# Nanobody design against a BrnT family toxin

Target, a bacterial BrnT family toxin: MIPGFEWNEEKARTNLKKHGVSFTEAATVFDDPYSLIMDDPKHSFGEARFIILGYSAVNRLLLVVHCDRGATILIVSARGATPFERRYYERGF

Starting nanobody, numbered sequentially along the chain: QVQLVESGGGLVQAGGSLRLSCAASGYTPGIDQAGWFRQAPGKEREGVAAMIFRTGKTLYADSVKGRFTISRDKGKNTVYLQMDSLKPEDTATYYCAAVWVDEDHELKLQWGQGTQVTVSS

This is the structural model for those sequences.
């Protein structure tokens, strides 16, 4: 576990297998000063969920689903950005 | 699914004003950004104004700065474009667009069908 982050280890293993993205890498997206953070209200059923779109420490553009737990951030899933998401990050509309 | 419906277009004299509305219908809680684009005959579609919902930040094309104002009604899922001091060069079909987060956590772009604005001299 990285300080300031938490996750379910089984979910991390499954996400790595499915998407090729470790949650350790996903956590580094939060250091991108140009990252975009968006609400995910359709999935916020007791804990507010958010999406962050940003570059990881290894220069991959990722979309990371997370919850804010005050003292920590819970990482739920992570994947590479789609082509539209990359354009949106770079230029907006 | 999100549907965008524009209204408020029409014919107006140069120097006049129009207010365009863009109403989102269906389920739309995940809109991140909305804006207005326009396309005149024989030209490429160009961005006019945009609003980032997370921050309230607005962006304008240089050609409309000081004359056009984008705004929203948060309670009604409606975005507006107030167009003042209209010029014949503003004649175009105006399109509303929005970026929203779908159920699979994917960003999608949705367009309206457009509304005609004609500015006579």
């Amino acid at each position: 576990m990285i300080p300031g982050f938490e996750w379910n280890e089984e979910k991390a293993r499954t996400n790595l297998k499915k998407h090729g993205v470790s949650f350790t890498e996903a956590a580094t997206v939060f250091d991108d000063p140009y990252s975009l953070i968006m609400d995910d209200p359709k999935h916020s059923f007791g804990e507010a969920r958010f999406i962050i779109l940003g570059y990881s420490a290894v220069n991959r553009l990722l979309l990371v689903v997370h919850c804010d737990r005050g003292a920590t951030i819970l990482i739920v899933s992570a994947r590479g950005a789609t082509p539209f998401e990359r354009r949106y990050y770079e230029r907006g509309f | 699914q999100v549907q965008l419906v524009e209204s408020g277009g029409g014919l107006v004299q140069a120097g006049g004003s129009l207010r365009l509305s863009c109403a989102a219908s269906g389920y739309t809680p995940g809109i991140d950004q909305a804006g207005w684009f326009r396309q005149a005959p024989g030209k490429e579609r160009e961005g006019v104004a945009a609003m980032i919902f997370r921050t309230g930040k607005t962006l304008y094309a240089d050609s409309v700065k000081g004359r056009f104002t984008i705004s929203r009604d948060k309670g009604k899922n409606t975005v507006y474009l107030q167009m003042d001091s209209l010029k014949p060069e503003d004649t175009a079909t105006y399109y509303c667009a929005a970026v929203w987060v779908d159920e699979d956590h994917e960003l999608k772009l949705q367009w309206g069908q457009g509304t005609q604005v004609t500015v006579s001299s």

Nothing here was measured: all structures and binding effects are computed predictions.

## p.Tyr27Gly and p.Asp32Ser

Following p.Tyr27Gly and p.Asp32Ser in CDR1, the binder is predicted to bind more weakly. Gly27 loses the tyrosine's contact with target Lys42, while Ser32 keeps the aspartate's contact with target Met38 and hydrogen bond to Tyr88. Either substitution could be responsible. The starting design remains the template, the best design so far.

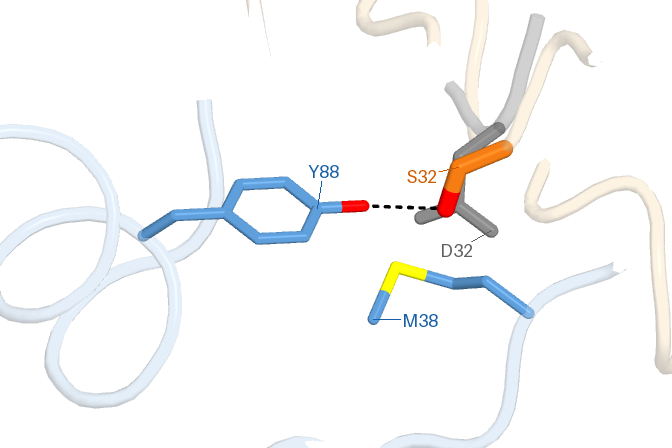
p.Asp32Ser beside target Met38 and Tyr88, with the old side chain gray, the new one orange and target residues blue. Throughout, dashed lines are the polar contacts of just the one model drawn; some don't hold up in repeat predictions, and the text doesn't count them.

## p.Pro29Phe and p.Gln33Glu

CDR1 receives p.Pro29Phe and p.Gln33Glu, and the predicted outcome is an improvement. Phe29 meets target Pro41 as proline did. Glu33, like glutamine, hydrogen-bonds to target Tyr88 and rests against Tyr88 and Phe93. These unchanged contacts do not explain the gain. Both substitutions enter the template.

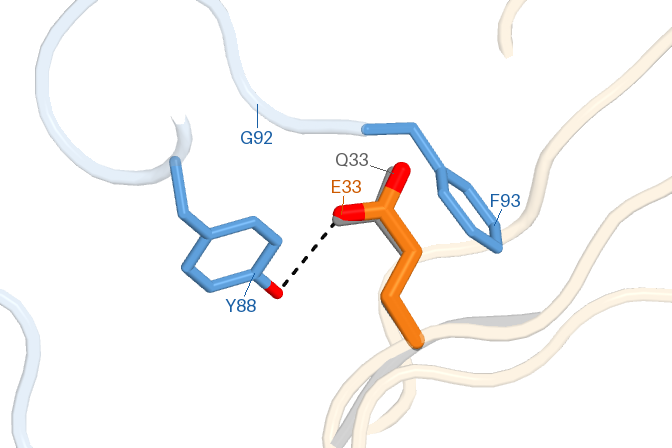
p.Gln33Glu with target Tyr88, Gly92 and Phe93.

## p.Arg54Trp and p.Val99Met

Against the template, p.Arg54Trp with p.Val99Met is predicted to bind far more weakly. In the template, Arg54 of CDR2 touches target Leu36, and Val99 of CDR3 nestles among target Phe84, Tyr88 and Phe93. The mutant cannot be placed reliably, so whether either new side chain crowds the interface is unknown.

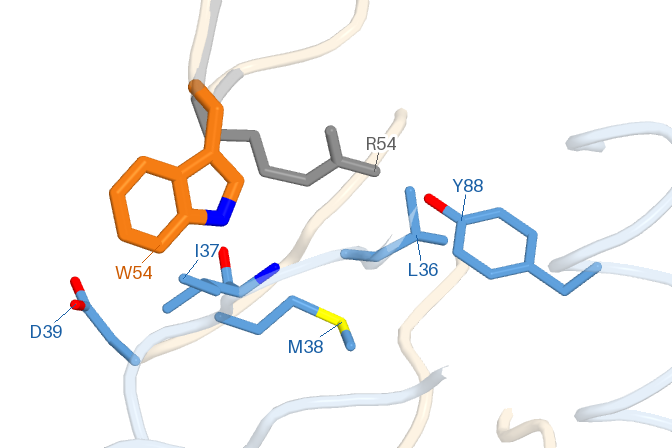
p.Arg54Trp, laid onto the template's pose, near target Leu36, Met38 and Asp39.

## p.Leu107Phe

When it comes to p.Leu107Phe in CDR3, predicted binding gets much worse. The leucine lies against target Met38, Phe84, Glu85 and Tyr88, with a backbone hydrogen bond to Glu85. A rigid ring may be hard to accommodate in this template, but the mutant yields no trustworthy complex to inspect. Leucine stays.

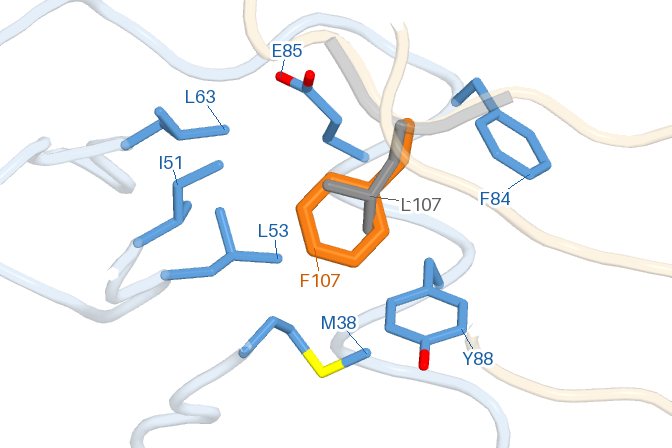
p.Leu107Phe among target Met38, Ile51, Phe84 and Tyr88.

## p.Asp32Tyr

The takeaway for p.Asp32Tyr is that predicted binding improves. Tyrosine gives up the aspartate's hydrogen bond to target Tyr88 but still contacts Met38 and Tyr88, whose largely nonpolar surfaces plausibly suit an aromatic ring. Binder Arg54 also trades its contact with target Leu36 for a salt bridge to Asp39. This mutant becomes the template.

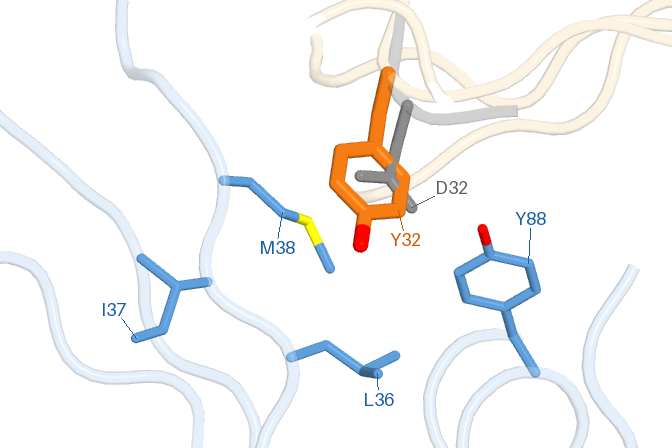
p.Asp32Tyr beside target Leu36, Ile37, Met38 and Tyr88.

## p.Arg54Lys and p.Ala98Thr

Together, p.Arg54Lys and p.Ala98Thr probably leave the binder holding less tightly, by prediction. Lys54 preserves the salt bridge to target Asp39 but not arginine's packing against it. In CDR3, Thr98 only grazes target Phe93, as alanine did. Contacts with target Lys42 and Thr82 are also lost, so the cause is uncertain. Neither substitution is kept.

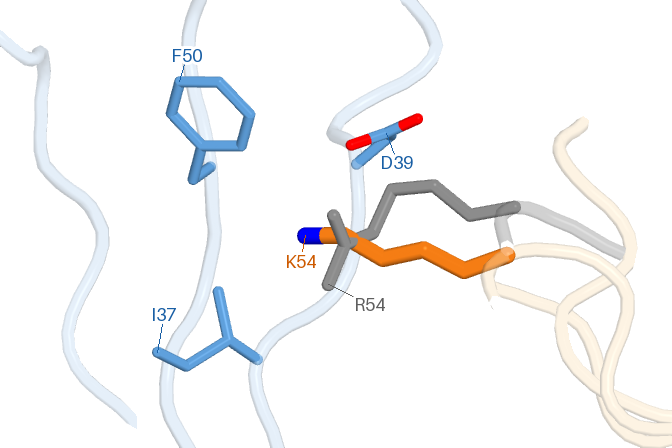
p.Arg54Lys near target Ile37, Asp39 and Phe50.

## p.Glu33Arg

Following p.Glu33Arg, the binder is predicted to bind far more weakly, with no dependable placement on the target. The glutamate hydrogen-bonds to target Tyr88 and touches Phe93. Arginine is longer and oppositely charged, and either property could spoil that arrangement.

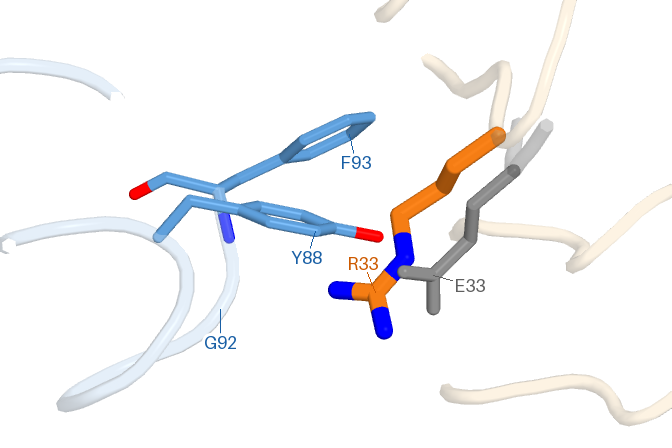
p.Glu33Arg with target Tyr88, Gly92 and Phe93.

## p.Tyr27Gln

The next change is p.Tyr27Gln, and the predicted outcome is essentially no change. Glutamine loses the tyrosine's contact with target Lys42, which suggests that this contact contributes little. The template keeps Tyr27.

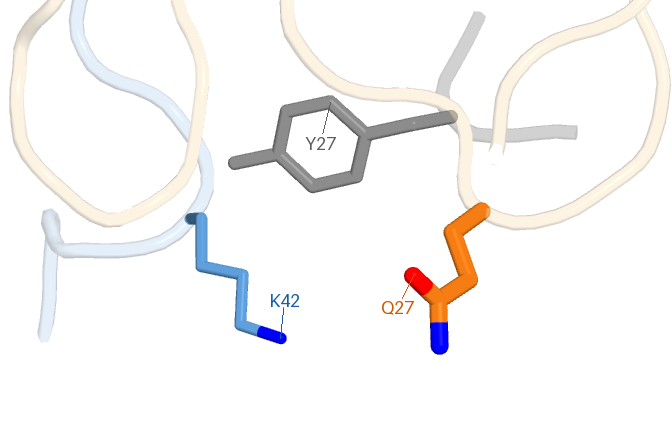
p.Tyr27Gln near target Lys42.

## p.Phe29Ser and p.His105Tyr

Compared with the template, p.Phe29Ser with p.His105Tyr is predicted to be about equivalent. Ser29 replaces ring contact with target Pro41 by a hydrogen bond to its backbone. In CDR3, Tyr105 exchanges histidine's hydrogen bond to target His43 for one to Arg49, while still engaging Asp40, Ile51, Val65 and Arg79. Either polar ring seems to fit. The template stands.

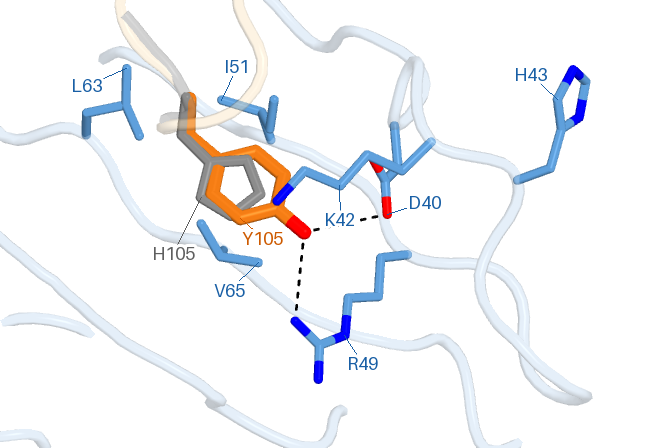
p.His105Tyr among target Asp40, His43, Arg49, Ile51 and Val65.

## p.Glu103Ile and p.His105Tyr

With p.Glu103Ile and p.His105Tyr, both in CDR3, predicted binding stays about where it was. Ile103 loses the salt bridge to target Lys42. Tyr105 hydrogen-bonds to target Arg49 instead of Asp40 and His43, and still covers Ile51 and Val65. The salt bridge looks dispensable, unless tyrosine compensates. Neither substitution is adopted.

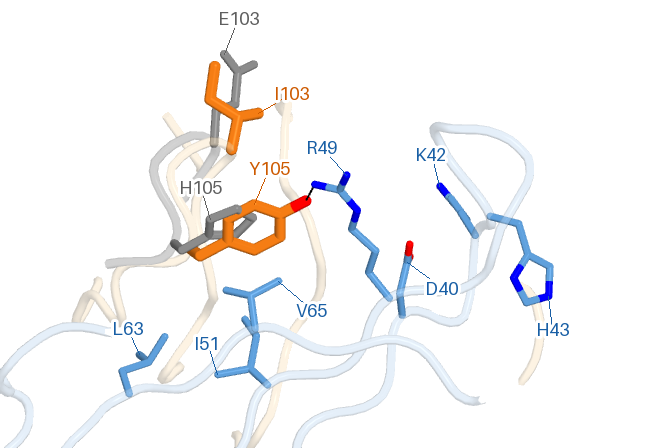
p.His105Tyr and p.Glu103Ile with target Asp40, Lys42, Arg49 and Ile51.

## p.Thr55Ile and p.Leu107Phe

For p.Thr55Ile with p.Leu107Phe, the takeaway is better predicted binding. Position 55 in CDR2 has no lasting target contact before or after. Phe107 leaves target Met38 and reaches Ile51, Leu53 and Leu63, while retaining Phe84, Glu85 and Tyr88, so it appears to fill a hydrophobic pocket more fully. Binder Tyr32 also gains target Leu36.

The same phenylalanine fared badly earlier, without Tyr32 or Ile55. Its effect seems to depend on context, and it cannot take sole credit. Both substitutions join the template.

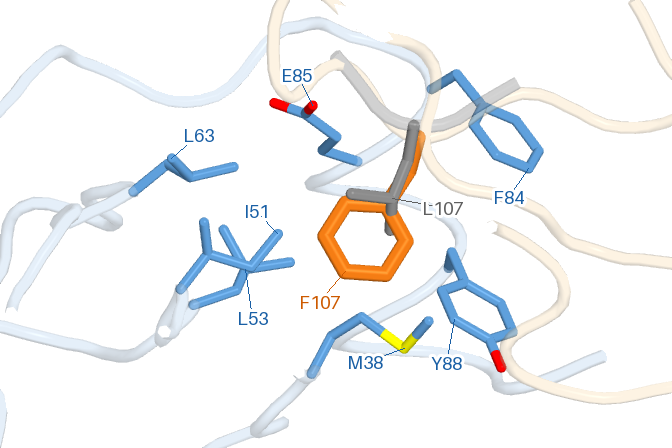
p.Leu107Phe among target Ile51, Leu53, Leu63, Phe84 and Tyr88.

## p.Tyr32Arg

On its own, p.Tyr32Arg is expected to leave the binder holding much less tightly. Arginine retains the contacts with target Leu36, Met38 and Tyr88, and even adds hydrogen bonds to Tyr88 and the Ile37 backbone. Binder Phe107, however, loses target Leu53. Partly burying a positive charge may cost more than the new bonds return.

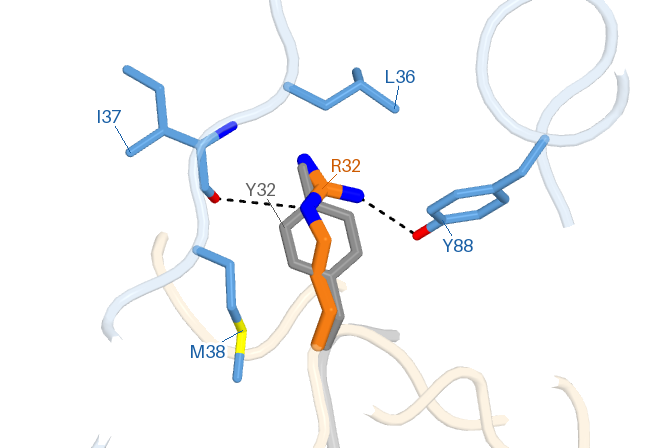
p.Tyr32Arg beside target Leu36, Ile37, Met38 and Tyr88.

## p.Gly30Val and p.Ala97Leu

Following p.Gly30Val in CDR1 and p.Ala97Leu in CDR3, predicted binding is far weaker. Val30 contacts target Met38 and Pro41, where glycine merely brushed Met38. Leu97 loses alanine's contact with target Phe93, and binder Tyr27 and Glu103 lose interactions with target Lys42. Added bulk at either position may distort the loops.

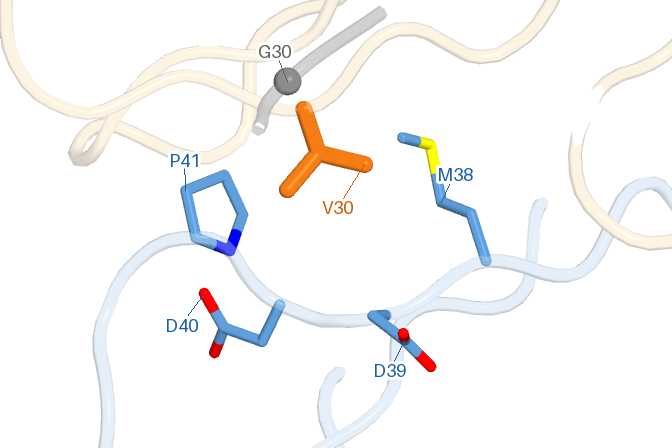
p.Gly30Val near target Met38, Asp39, Asp40 and Pro41.

## p.Val101Ile and p.Phe107Asp

CDR3 receives p.Val101Ile and p.Phe107Asp, and the predicted outcome is a steep decline. The binder adopts a different pose: Ile101 lacks valine's contact with target Ile51, and Asp107 leaves the pocket for target Pro83. A carboxylate is a poor match for a hydrophobic pocket, although neither substitution is tested alone.

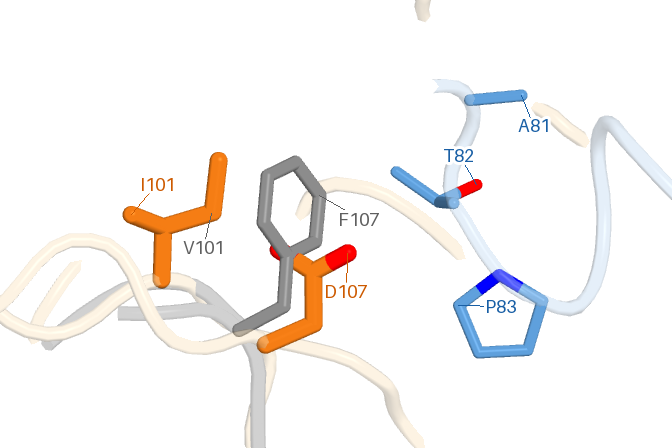
p.Phe107Asp and p.Val101Ile near target Ala81, Thr82 and Pro83, with the old binder laid onto the new pose.

## p.Glu103His

Set against the template, p.Glu103His is about equivalent in predicted binding. Histidine makes no lasting contact, so the salt bridge to target Lys42 disappears at little apparent cost, this time with no second substitution to compensate. Glu103 remains.

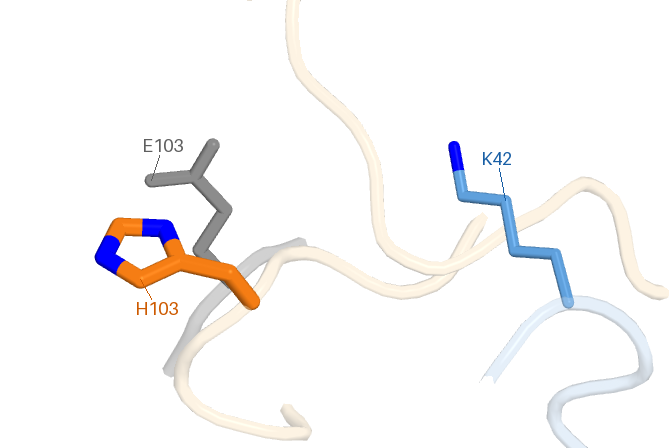
p.Glu103His near target Lys42.

## p.Leu109Ala

As for p.Leu109Ala in CDR3, predicted binding gets much worse. Alanine still touches target Phe84, so the contacts alone do not explain the drop. Leucine presumably buries more of that ring or supports the loop better.

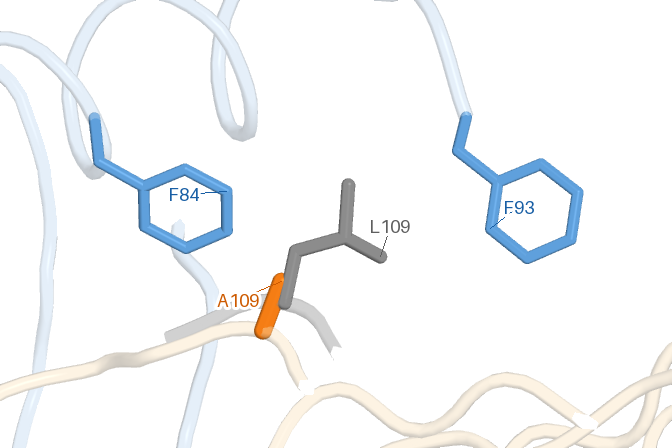
p.Leu109Ala with target Phe84 and Phe93.

## p.Tyr32Arg and p.Leu109Met

The takeaway for p.Tyr32Arg with p.Leu109Met is that predicted binding deteriorates. Arg32 repeats its earlier contacts, while Met109 keeps target Phe84 and adds Phe93. The decline is smaller than with p.Tyr32Arg alone, suggesting that methionine's reach partly offsets it. The template is unchanged.

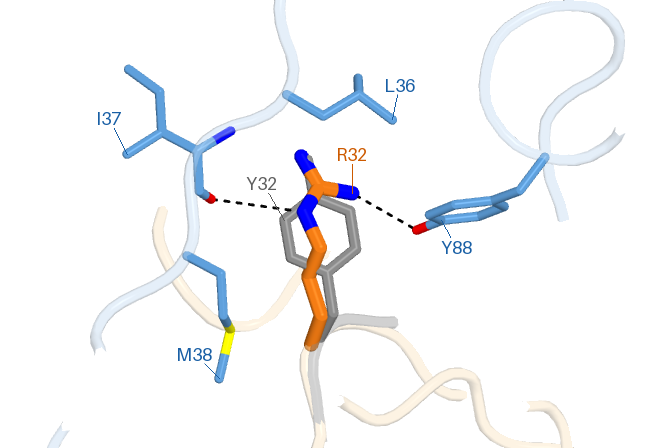
p.Tyr32Arg with target Leu36, Ile37, Met38 and Tyr88.

## p.Tyr32Lys

In the prediction, p.Tyr32Lys leaves the binder holding far less tightly. Lysine keeps target Met38 but abandons Leu36 and Tyr88 for a salt bridge and a hydrogen bond with Asp39. Binder Arg54 loses its own bridge to that aspartate. The new ion pair thus seems merely to replace another, while aromatic packing is sacrificed.

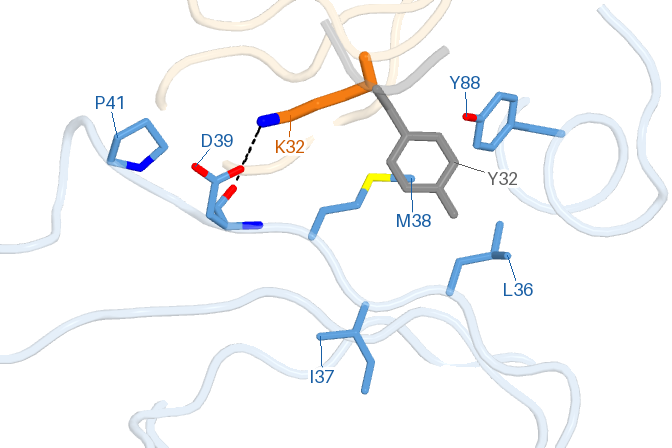
p.Tyr32Lys among target Leu36, Met38, Asp39 and Tyr88.

## p.Ala97Phe

Following p.Ala97Phe, the binder is predicted to bind more weakly. Phe97 still touches target Phe93, but binder Glu33 and Ala50 lose that ring, and binder Val99 loses target Phe84. The larger side chain probably crowds out its neighbours. Alanine stays.

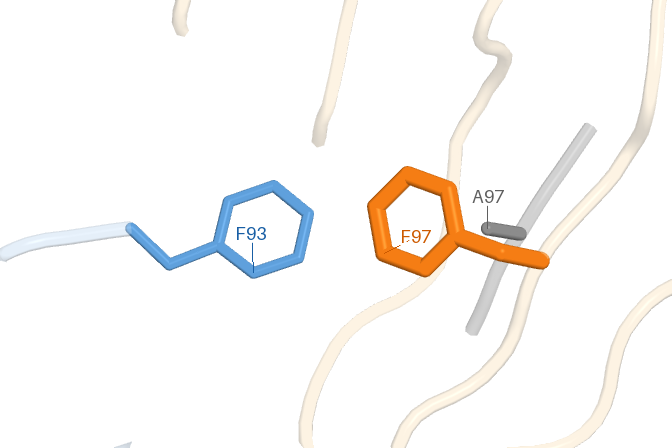
p.Ala97Phe beside target Phe93.

## What the predictions favor

The best design carries p.Pro29Phe, p.Asp32Tyr, p.Gln33Glu, p.Thr55Ile and p.Leu107Phe. Its interface is modelled with confidence, and it is predicted to bind far better than the starting nanobody.

Final sequence: QVQLVESGGGLVQAGGSLRLSCAASGYTFGIYEAGWFRQAPGKEREGVAAMIFRIGKTLYADSVKGRFTISRDKGKNTVYLQMDSLKPEDTATYYCAAVWVDEDHEFKLQWGQGTQVTVSS

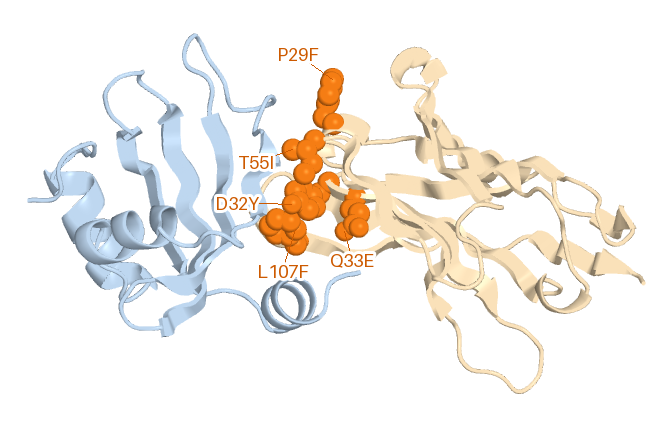
The final complex, with the target pale blue, the binder pale orange and side chains that differ from the start as orange spheres.

The predictions favor well-fitted hydrophobic packing, mainly from CDR3. Binder Phe107 fills the pocket lined by target Ile51, Leu53, Leu63, Phe84 and Tyr88, though it is favored only alongside Tyr32 and Ile55. Binder position 32 prefers tyrosine over target Leu36, Met38 and Tyr88. Around target Phe84 and Phe93, the favored binder residues are a small Ala97, a compact Val99 and a substantial nonpolar side chain at 109.

Polar support comes from binder Glu33 bonding to target Tyr88, binder Arg54 pairing with target Asp39, and histidine or tyrosine at binder position 105. Binder positions 27 and 103, beside target Lys42, appear tolerant.

The predictions argue against positive charge at binder positions 32 and 33, bulk at 97, truncation at 109 and probably an acid at 107. Extra hydrogen bonds do not appear to make up for a poor fit on this largely nonpolar surface.